Designing a minibinder against a CENP-V/GFA domain protein

The target was a CENP-V/GFA domain-containing protein from Pseudomonadota.

Target sequence: MSEQSFASGGCLCGKVTYTLANEPARMAQCHCDHCRRSTGTGHMSLAFFKKEDVKIEGQTSSYTTTADDGAQLTRHFCPDCGSRLFGTNTSAPAIISIAVGCVDDSSWFKPQVIVYNKKKPVWDCMDESIKMFDEMPPPAPK

Starting binder: MEELIKELRERLKKYRAELLDDDFIEKLKKQMREKYGDEYSEEEIDEMLEYVIFQLLFQMFVGPKKKQ

In silico complex, binder last:
């Protein structure tokens, strides 16, 4: 009906939902230990949005970690069903990372890079045409 | 390339609020092309800028590695 949003998504039980007003600025996939452990999957698929484009309905629970410089990364999930939904960081309050697995129609998701490929489980098949890095881009010169 | 990467990291860390601002990123691309255009192609400069943006996004939204 209304064409006011680019995409929408939500948790398994439906208690937390969101709308995304515009397309994401950046899209990527990551196989690092934090991504695998926080989701229980072989990789995380992430789309980075301007916070102003994201409208969240419902209550989330969260897990917060603090970097050495005091910046806090908060991973948000549904307290009732556990779905991992989005992330925020105090050092970049204008940015929200969306866990793409909970998006209703994610056919727009075209990751630009895959990182920590050296941590990829052998069973986790990925699109090899996408630029892959063993760790983070860009690699340090050696 | 090491000098280009260092400058990109410094500039983008300073302007974290603008990491997703298309106008800011286009201006930064033009500045880097002017400064490093004798050493690298425009495509190499633009690509490295995008990679540094991703590095910063992952550092902020994947979390610092404790012992990976």

All structures and binding outcomes here were predicted by computer rather than measured.

1. The first round tried E50K/F54H/K65R. Binder E50 had formed a salt bridge with target R26, F54 lay against target R26, A28, Q112 and V113, and K65 made little contact. This binder was predicted to be a far weaker hit than the starting design. K50 lost the bridge, and H54 hydrogen-bonded to Q112 but left A28 and V113. Charge reversal and reduced hydrophobic contact probably both hurt.

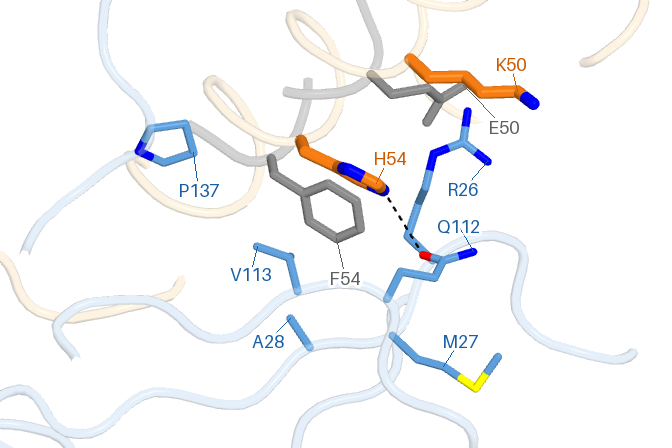
F54H and E50K near target R26 and Q112, with old side chains gray, new ones orange and target residues blue. These views use one predicted model apiece and draw its polar contacts as dashes; the text follows the consensus of the predictions, so the two can differ.

2. Next came I5V/Q59T/F61Y. Binder I5 had touched target P138 and P141, Q59 grazed M136, and F61 sat among target F48, G87, T88, N89, I95 and S97. Modelled binding fell sharply. V5 kept little contact, and Y61 left the pocket, making only a backbone hydrogen bond to target R75. The pocket may not accommodate the added hydroxyl.

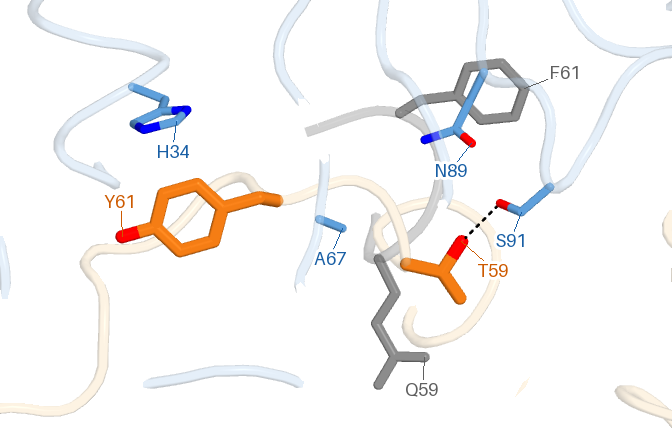
F61Y and Q59T near target H34, A67 and N89, with the old binder overlaid on the new pose.

3. F58E/K65Y/K66Y replaced two lightly engaged lysines and a ring contacting target A28, V113, V115 and M136. Set against the running best, its predicted binding was far inferior. E58 lost A28 and V113, although Y66 gained broad contact around target T65 and L73. Placing a carboxylate on a hydrophobic surface was probably costly.

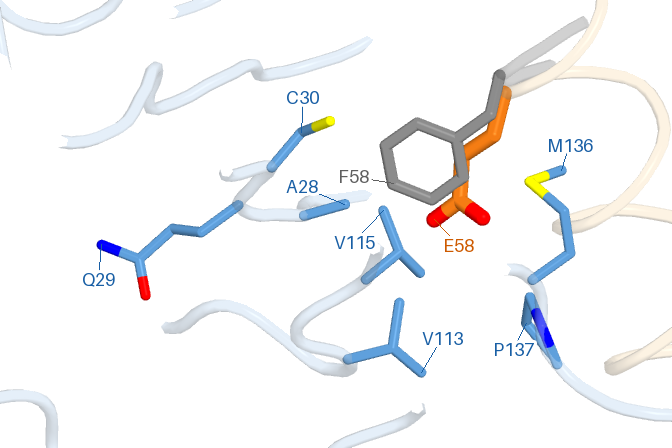
F58E near target A28, V113, V115 and M136.

4. I5T/R9K/I25W changed the isoleucine on target P138 and P141, plus two marginal contacts. This variant was predicted to bind much more loosely. T5 only brushed target P139 and A140, while K9 and W25 found no steady partner. Losing nonpolar contact with the prolines may have contributed.

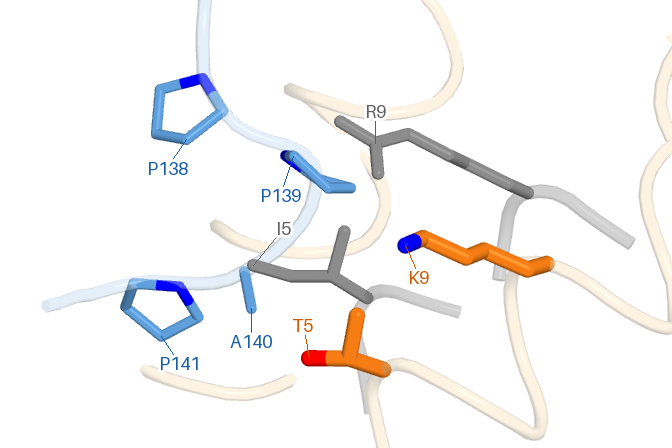
I5T and R9K beside target P138 through P141.

5. R16S/E50Y replaced an arginine skimming target S91 and I95, and the glutamate paired with target R26. Predicted recognition of the target was poorer. S16 reached target A92, but Y50 only grazed target Q112 and V113. As in round 1, the missing salt bridge was a plausible cause.

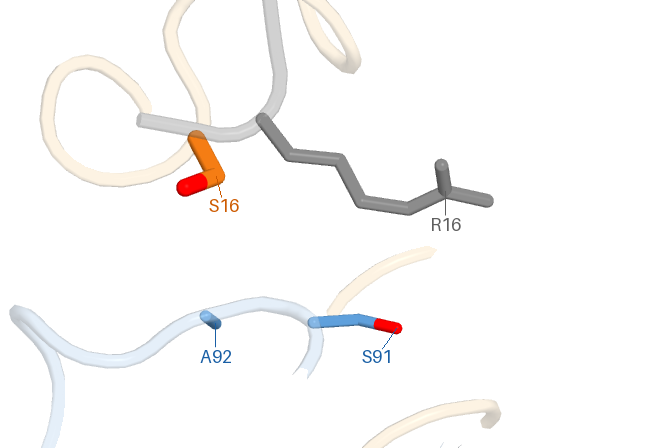
R16S beside target S91 and A92.

6. Q55H/F58M/V62A altered the third helix, where Q55 had bonded to the target P137 backbone, F58 covered the patch around target V115, and V62 met target C30 and C35. The binder was a stronger predicted hit and became the running best. H55 kept the bond and added target M136, M58 traded target V113 for L46 and F48, and A62 retained C30 and its backbone bond to target R75. Flexible methionine may have fitted better, though no mutation was tested alone.

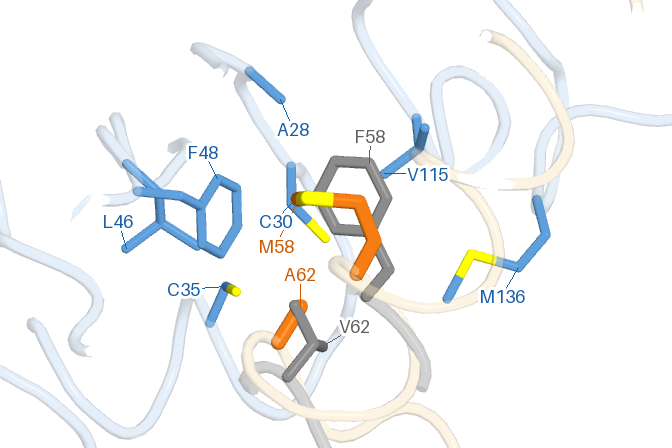
F58M and V62A among target C30, L46, F48 and V115.

7. I25V/G63N/K66H followed. Binder I25 had grazed target R26, the G63 backbone bonded to target H34, and K66 had no steady partner. Per the model, binding moved upward, and all three were carried forward. N63 contacted target C32 and hydrogen-bonded to Y116, H66 bonded to the target T66 backbone, and neighboring backbone groups engaged target D68. These bonds probably anchored the binder's tail.

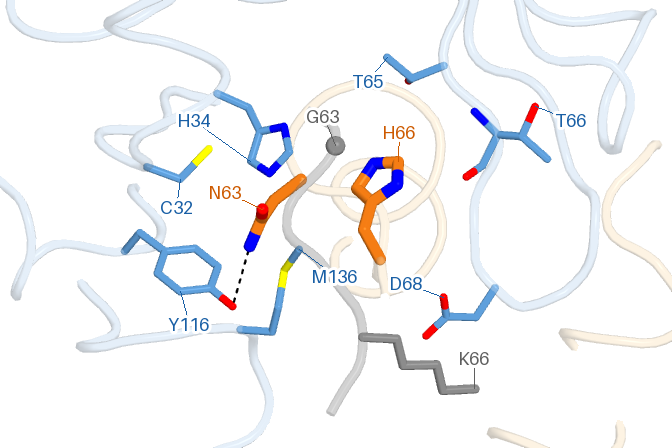
G63N and K66H near target C32, T66 and Y116.

8. Y51W/I53Y/M58L changed residues resting, respectively, around target F133, on R26, and across the patch containing L46. Against the new running best, predicted binding was inferior. W51 and Y53 kept the old contacts, but L58 lost L46, and binder L20 left target F48 and F49. Branched leucine may have lacked methionine's reach, although the added rings could also have been responsible.

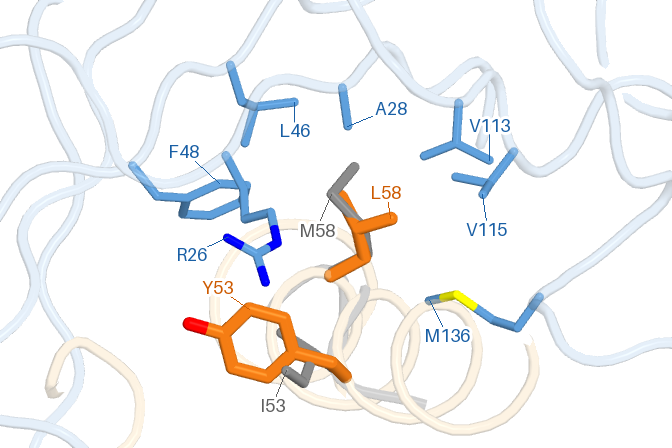
M58L and I53Y near target R26, L46 and F48.

9. F61K/H66N replaced the ring in the target F48 pocket and the histidine bonded to target T66. The model predicted much looser binding. The binder shifted, K61 left the pocket for a salt bridge with target D68, and N66 made no lasting contact. The new ion pair apparently could not replace a buried ring.

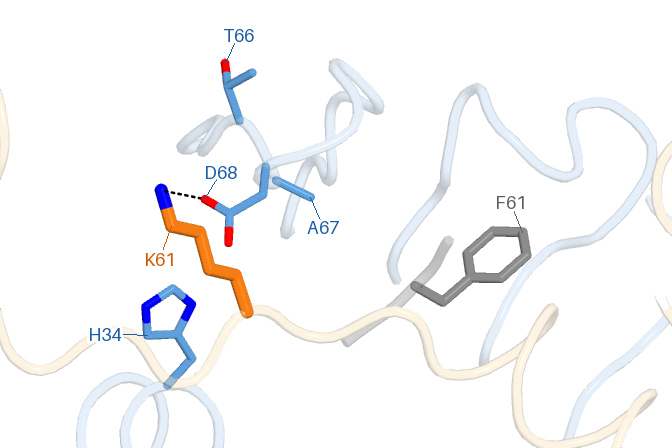
F61K near target H34, A67 and D68, with the old binder overlaid on the new pose.

10. R9K/L57F/A62P came next. Binder R9 had brushed target P138, L57 touched target R26 and F48, and A62 met target C30 and R75. Predicted recognition was far poorer. The variant could not be placed reliably, so contacts offered no explanation. Proline may have distorted the helix end, or F57 may have crowded the interface.

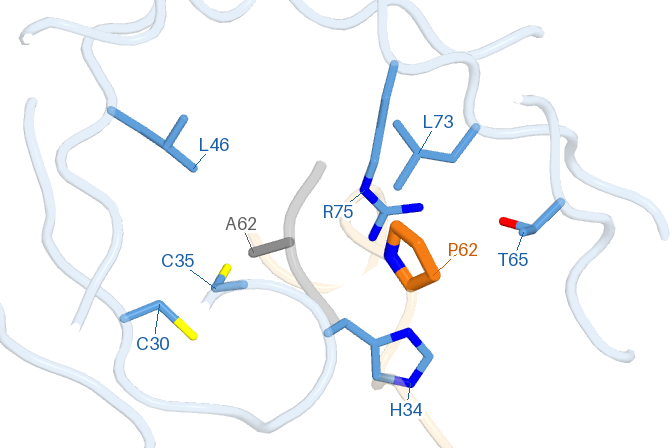
A62P near target C30 and R75, with the variant overlaid on the earlier pose.

11. Y51I/F61L removed two rings, one against target K131, F133, P137 and P138, the other in the F48 pocket. The result was a far weaker predicted hit. In a shifted pose, I51 scarcely reached the prolines, and L61 touched only target L46 and F48. Smaller aliphatic groups seemingly covered too little surface.

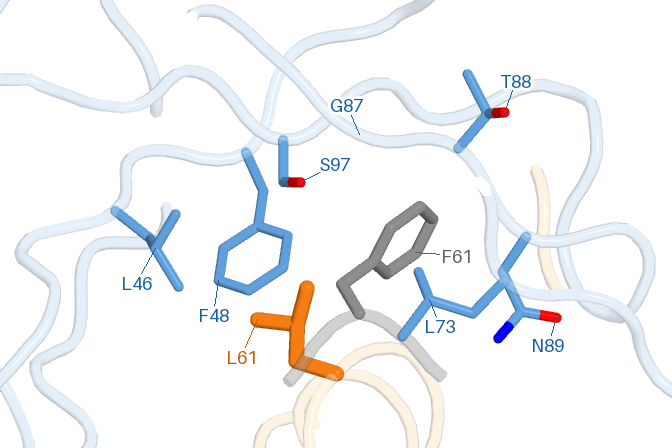
F61L among target L46, F48, N89 and S97.

12. F54I/M58Y changed neighbors sharing target A28, with F54 also on target R26, Q112 and V113. Computed binding dropped steeply. I54 kept only R26, while Y58 left target A28, L46 and F48 for C30, C32 and Y116. Uncovering this central hydrophobic surface was the likely cost.

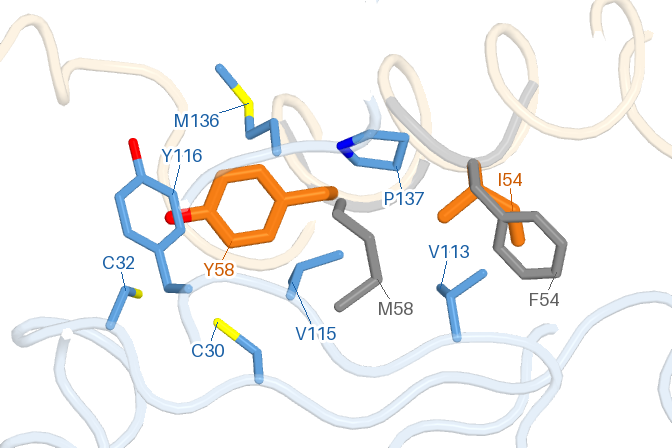
M58Y and F54I near target C30, V113 and Y116.

13. In R16K/M48L, the outgoing arginine had paired with target D69 and touched S91, while the methionine lay on target P138. Predicted binding was indistinguishable from that of the running best, which stayed. L48 kept P138, and K16 only skimmed its partners, suggesting that this salt bridge contributed little.

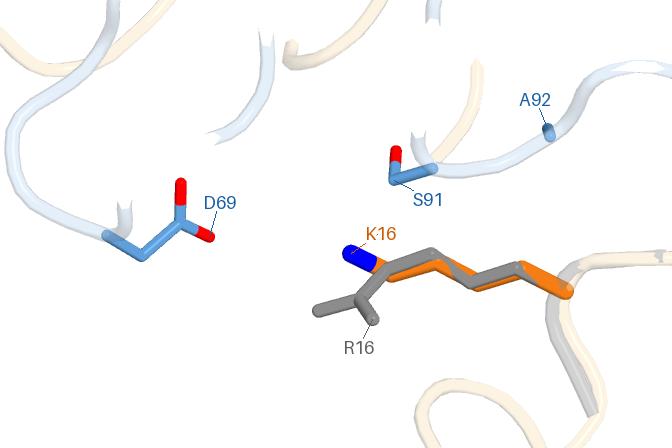
R16K near target D69, S91 and A92.

14. F61H/K65N replaced the pocket phenylalanine and a lysine whose backbone bonded to target D68. This binder was expected to hold the target far more loosely. H61 touched target L46 and hydrogen-bonded to S97 but lost the other pocket contacts, while binder A62 lost target C30 and R75. A smaller, polar ring probably filled the pocket poorly.

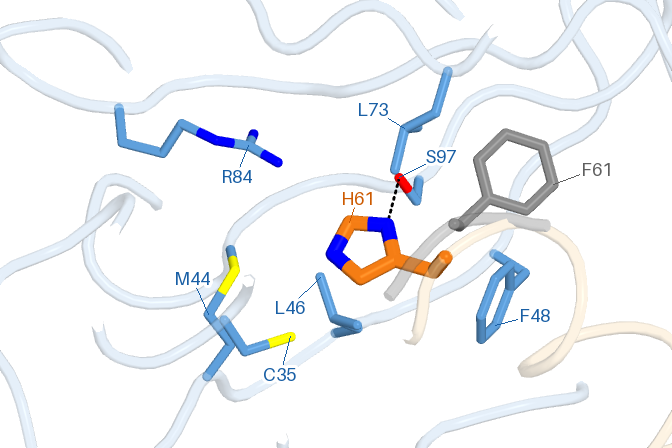
F61H among target L46, F48 and S97.

15. A17N/Q68D changed an alanine just reaching target A94 and the binder's unengaged last residue. Predicted recognition was better, making this the running best. N17 settled against target A92, P93 and A94 and hydrogen-bonded to the A94 backbone. Binder D68 had no steady partner, so the contacts pointed to N17, though the two were not separated.

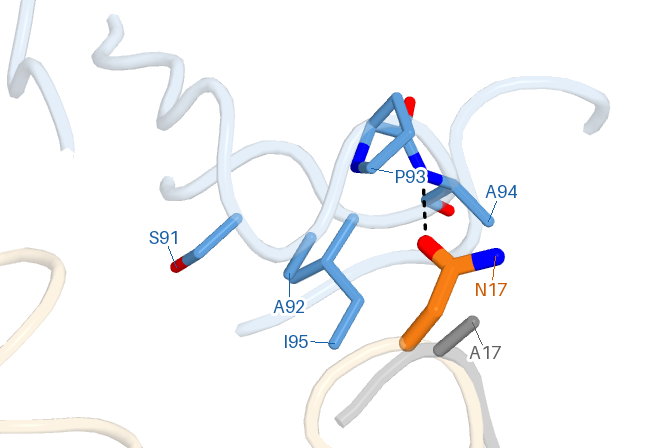
A17N beside target A92, P93 and A94.

16. R16K/M48L/K65H altered contacts with target S91, P138, and H34 and T66, respectively. The variant was a comparable predicted hit and was not kept. K16 paired with target D69, L48 disengaged, and H65 preserved the lysine's contacts while adding target T65. These positions appeared tolerant.

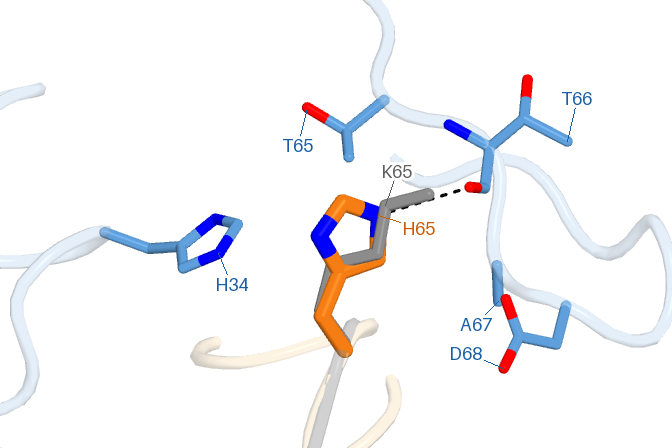
K65H near target H34, T65 and T66.

17. H55Q/Q59E/K65H followed. Binder H55 had engaged target M136 and P137, Q59 grazed M136, and K65 met target H34 and T66. Modelled binding moved neither up nor down, so the running best stood. H65 lost contact, but Q55 kept the bond to the P137 backbone, suggesting that either glutamine or histidine could supply it.

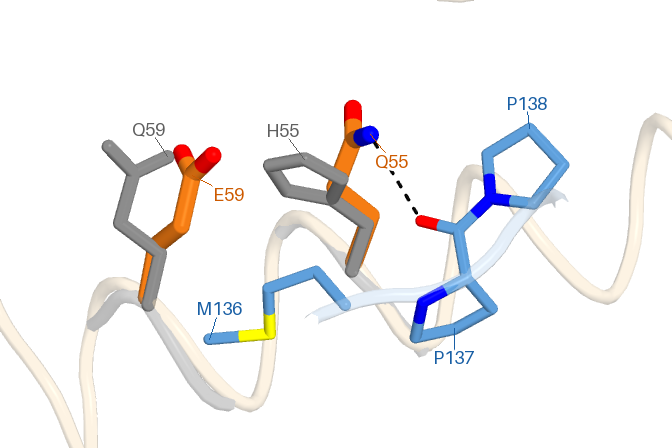
H55Q and Q59E beside target M136, P137 and P138.

18. F54M/K65H replaced the same lysine and the ring spanning target R26, M27, A28, Q112 and V113. Predicted binding was about equal to that of the running best, which was retained. M54 kept all but M27, and H65 added a hydrogen bond to target H34. Methionine seemingly offered nonpolar reach that histidine and isoleucine had lacked at 54.

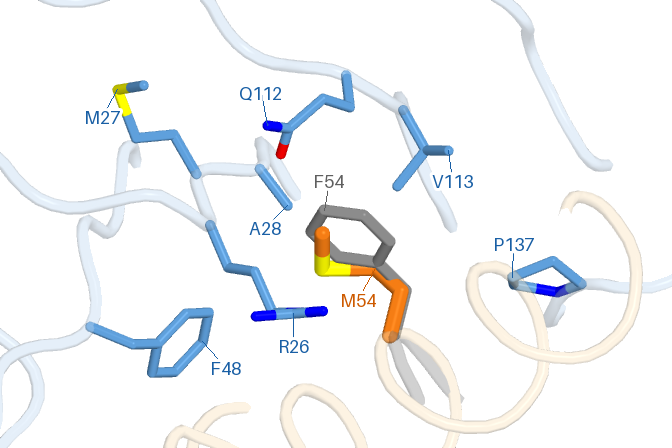
F54M near target R26, A28, Q112 and V113.

19. L19Q/V25D/F61Q changed two residues grazing target R26, along with the pocket phenylalanine. Predicted binding was much looser. The pose shifted, D25 paired with R26, and Q61 touched target L46 and F48 and bonded to S97, losing the rest of the pocket. Polar contacts again seemed a poor substitute for the ring.

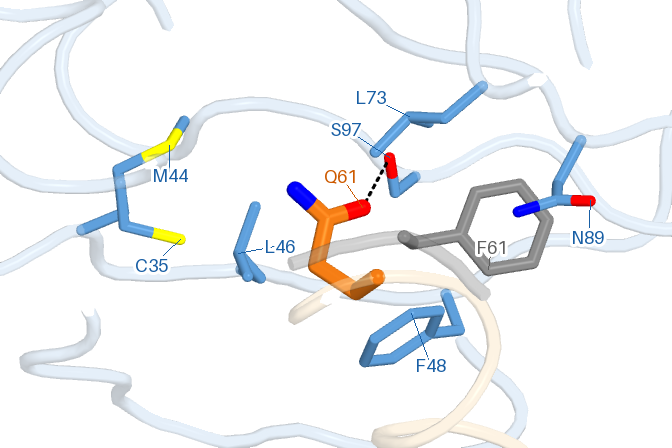
F61Q among target L46, F48 and S97.

The best design came from round 15. It carried A17N/I25V/Q55H/F58M/V62A/G63N/K66H/Q68D and was predicted to bind far better than the start.

Final binder: MEELIKELRERLKKYRNELLDDDFVEKLKKQMREKYGDEYSEEEIDEMLEYVIFHLLMQMFANPKHKD

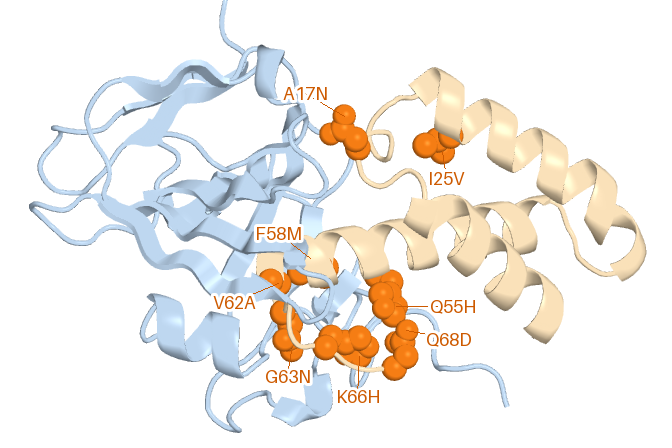
The final complex, with the target pale blue, the binder pale orange and mutated side chains as orange spheres.

The predictions favored a hydrophobic third helix with phenylalanine at binder position 61, in the pocket formed by target F48, N89, I95 and S97. Every variant replacing it fared far worse, though each carried other mutations. They also favored methionine at 58, phenylalanine or methionine at 54, tyrosine at 51 and alanine at 62.

Around that core, the preferred designs had binder E50 paired with target R26, I5 against the target prolines, histidine or glutamine at 55 bonding to target P137, and asparagines at 17 and 63 bonding to target A94 and Y116. Binder positions 16, 48 and 65 tolerated some change. The predictions argued against losing the acid at 50, placing charge or tyrosine at 58, or giving up core packing for new polar contacts, and more tentatively against proline at 62.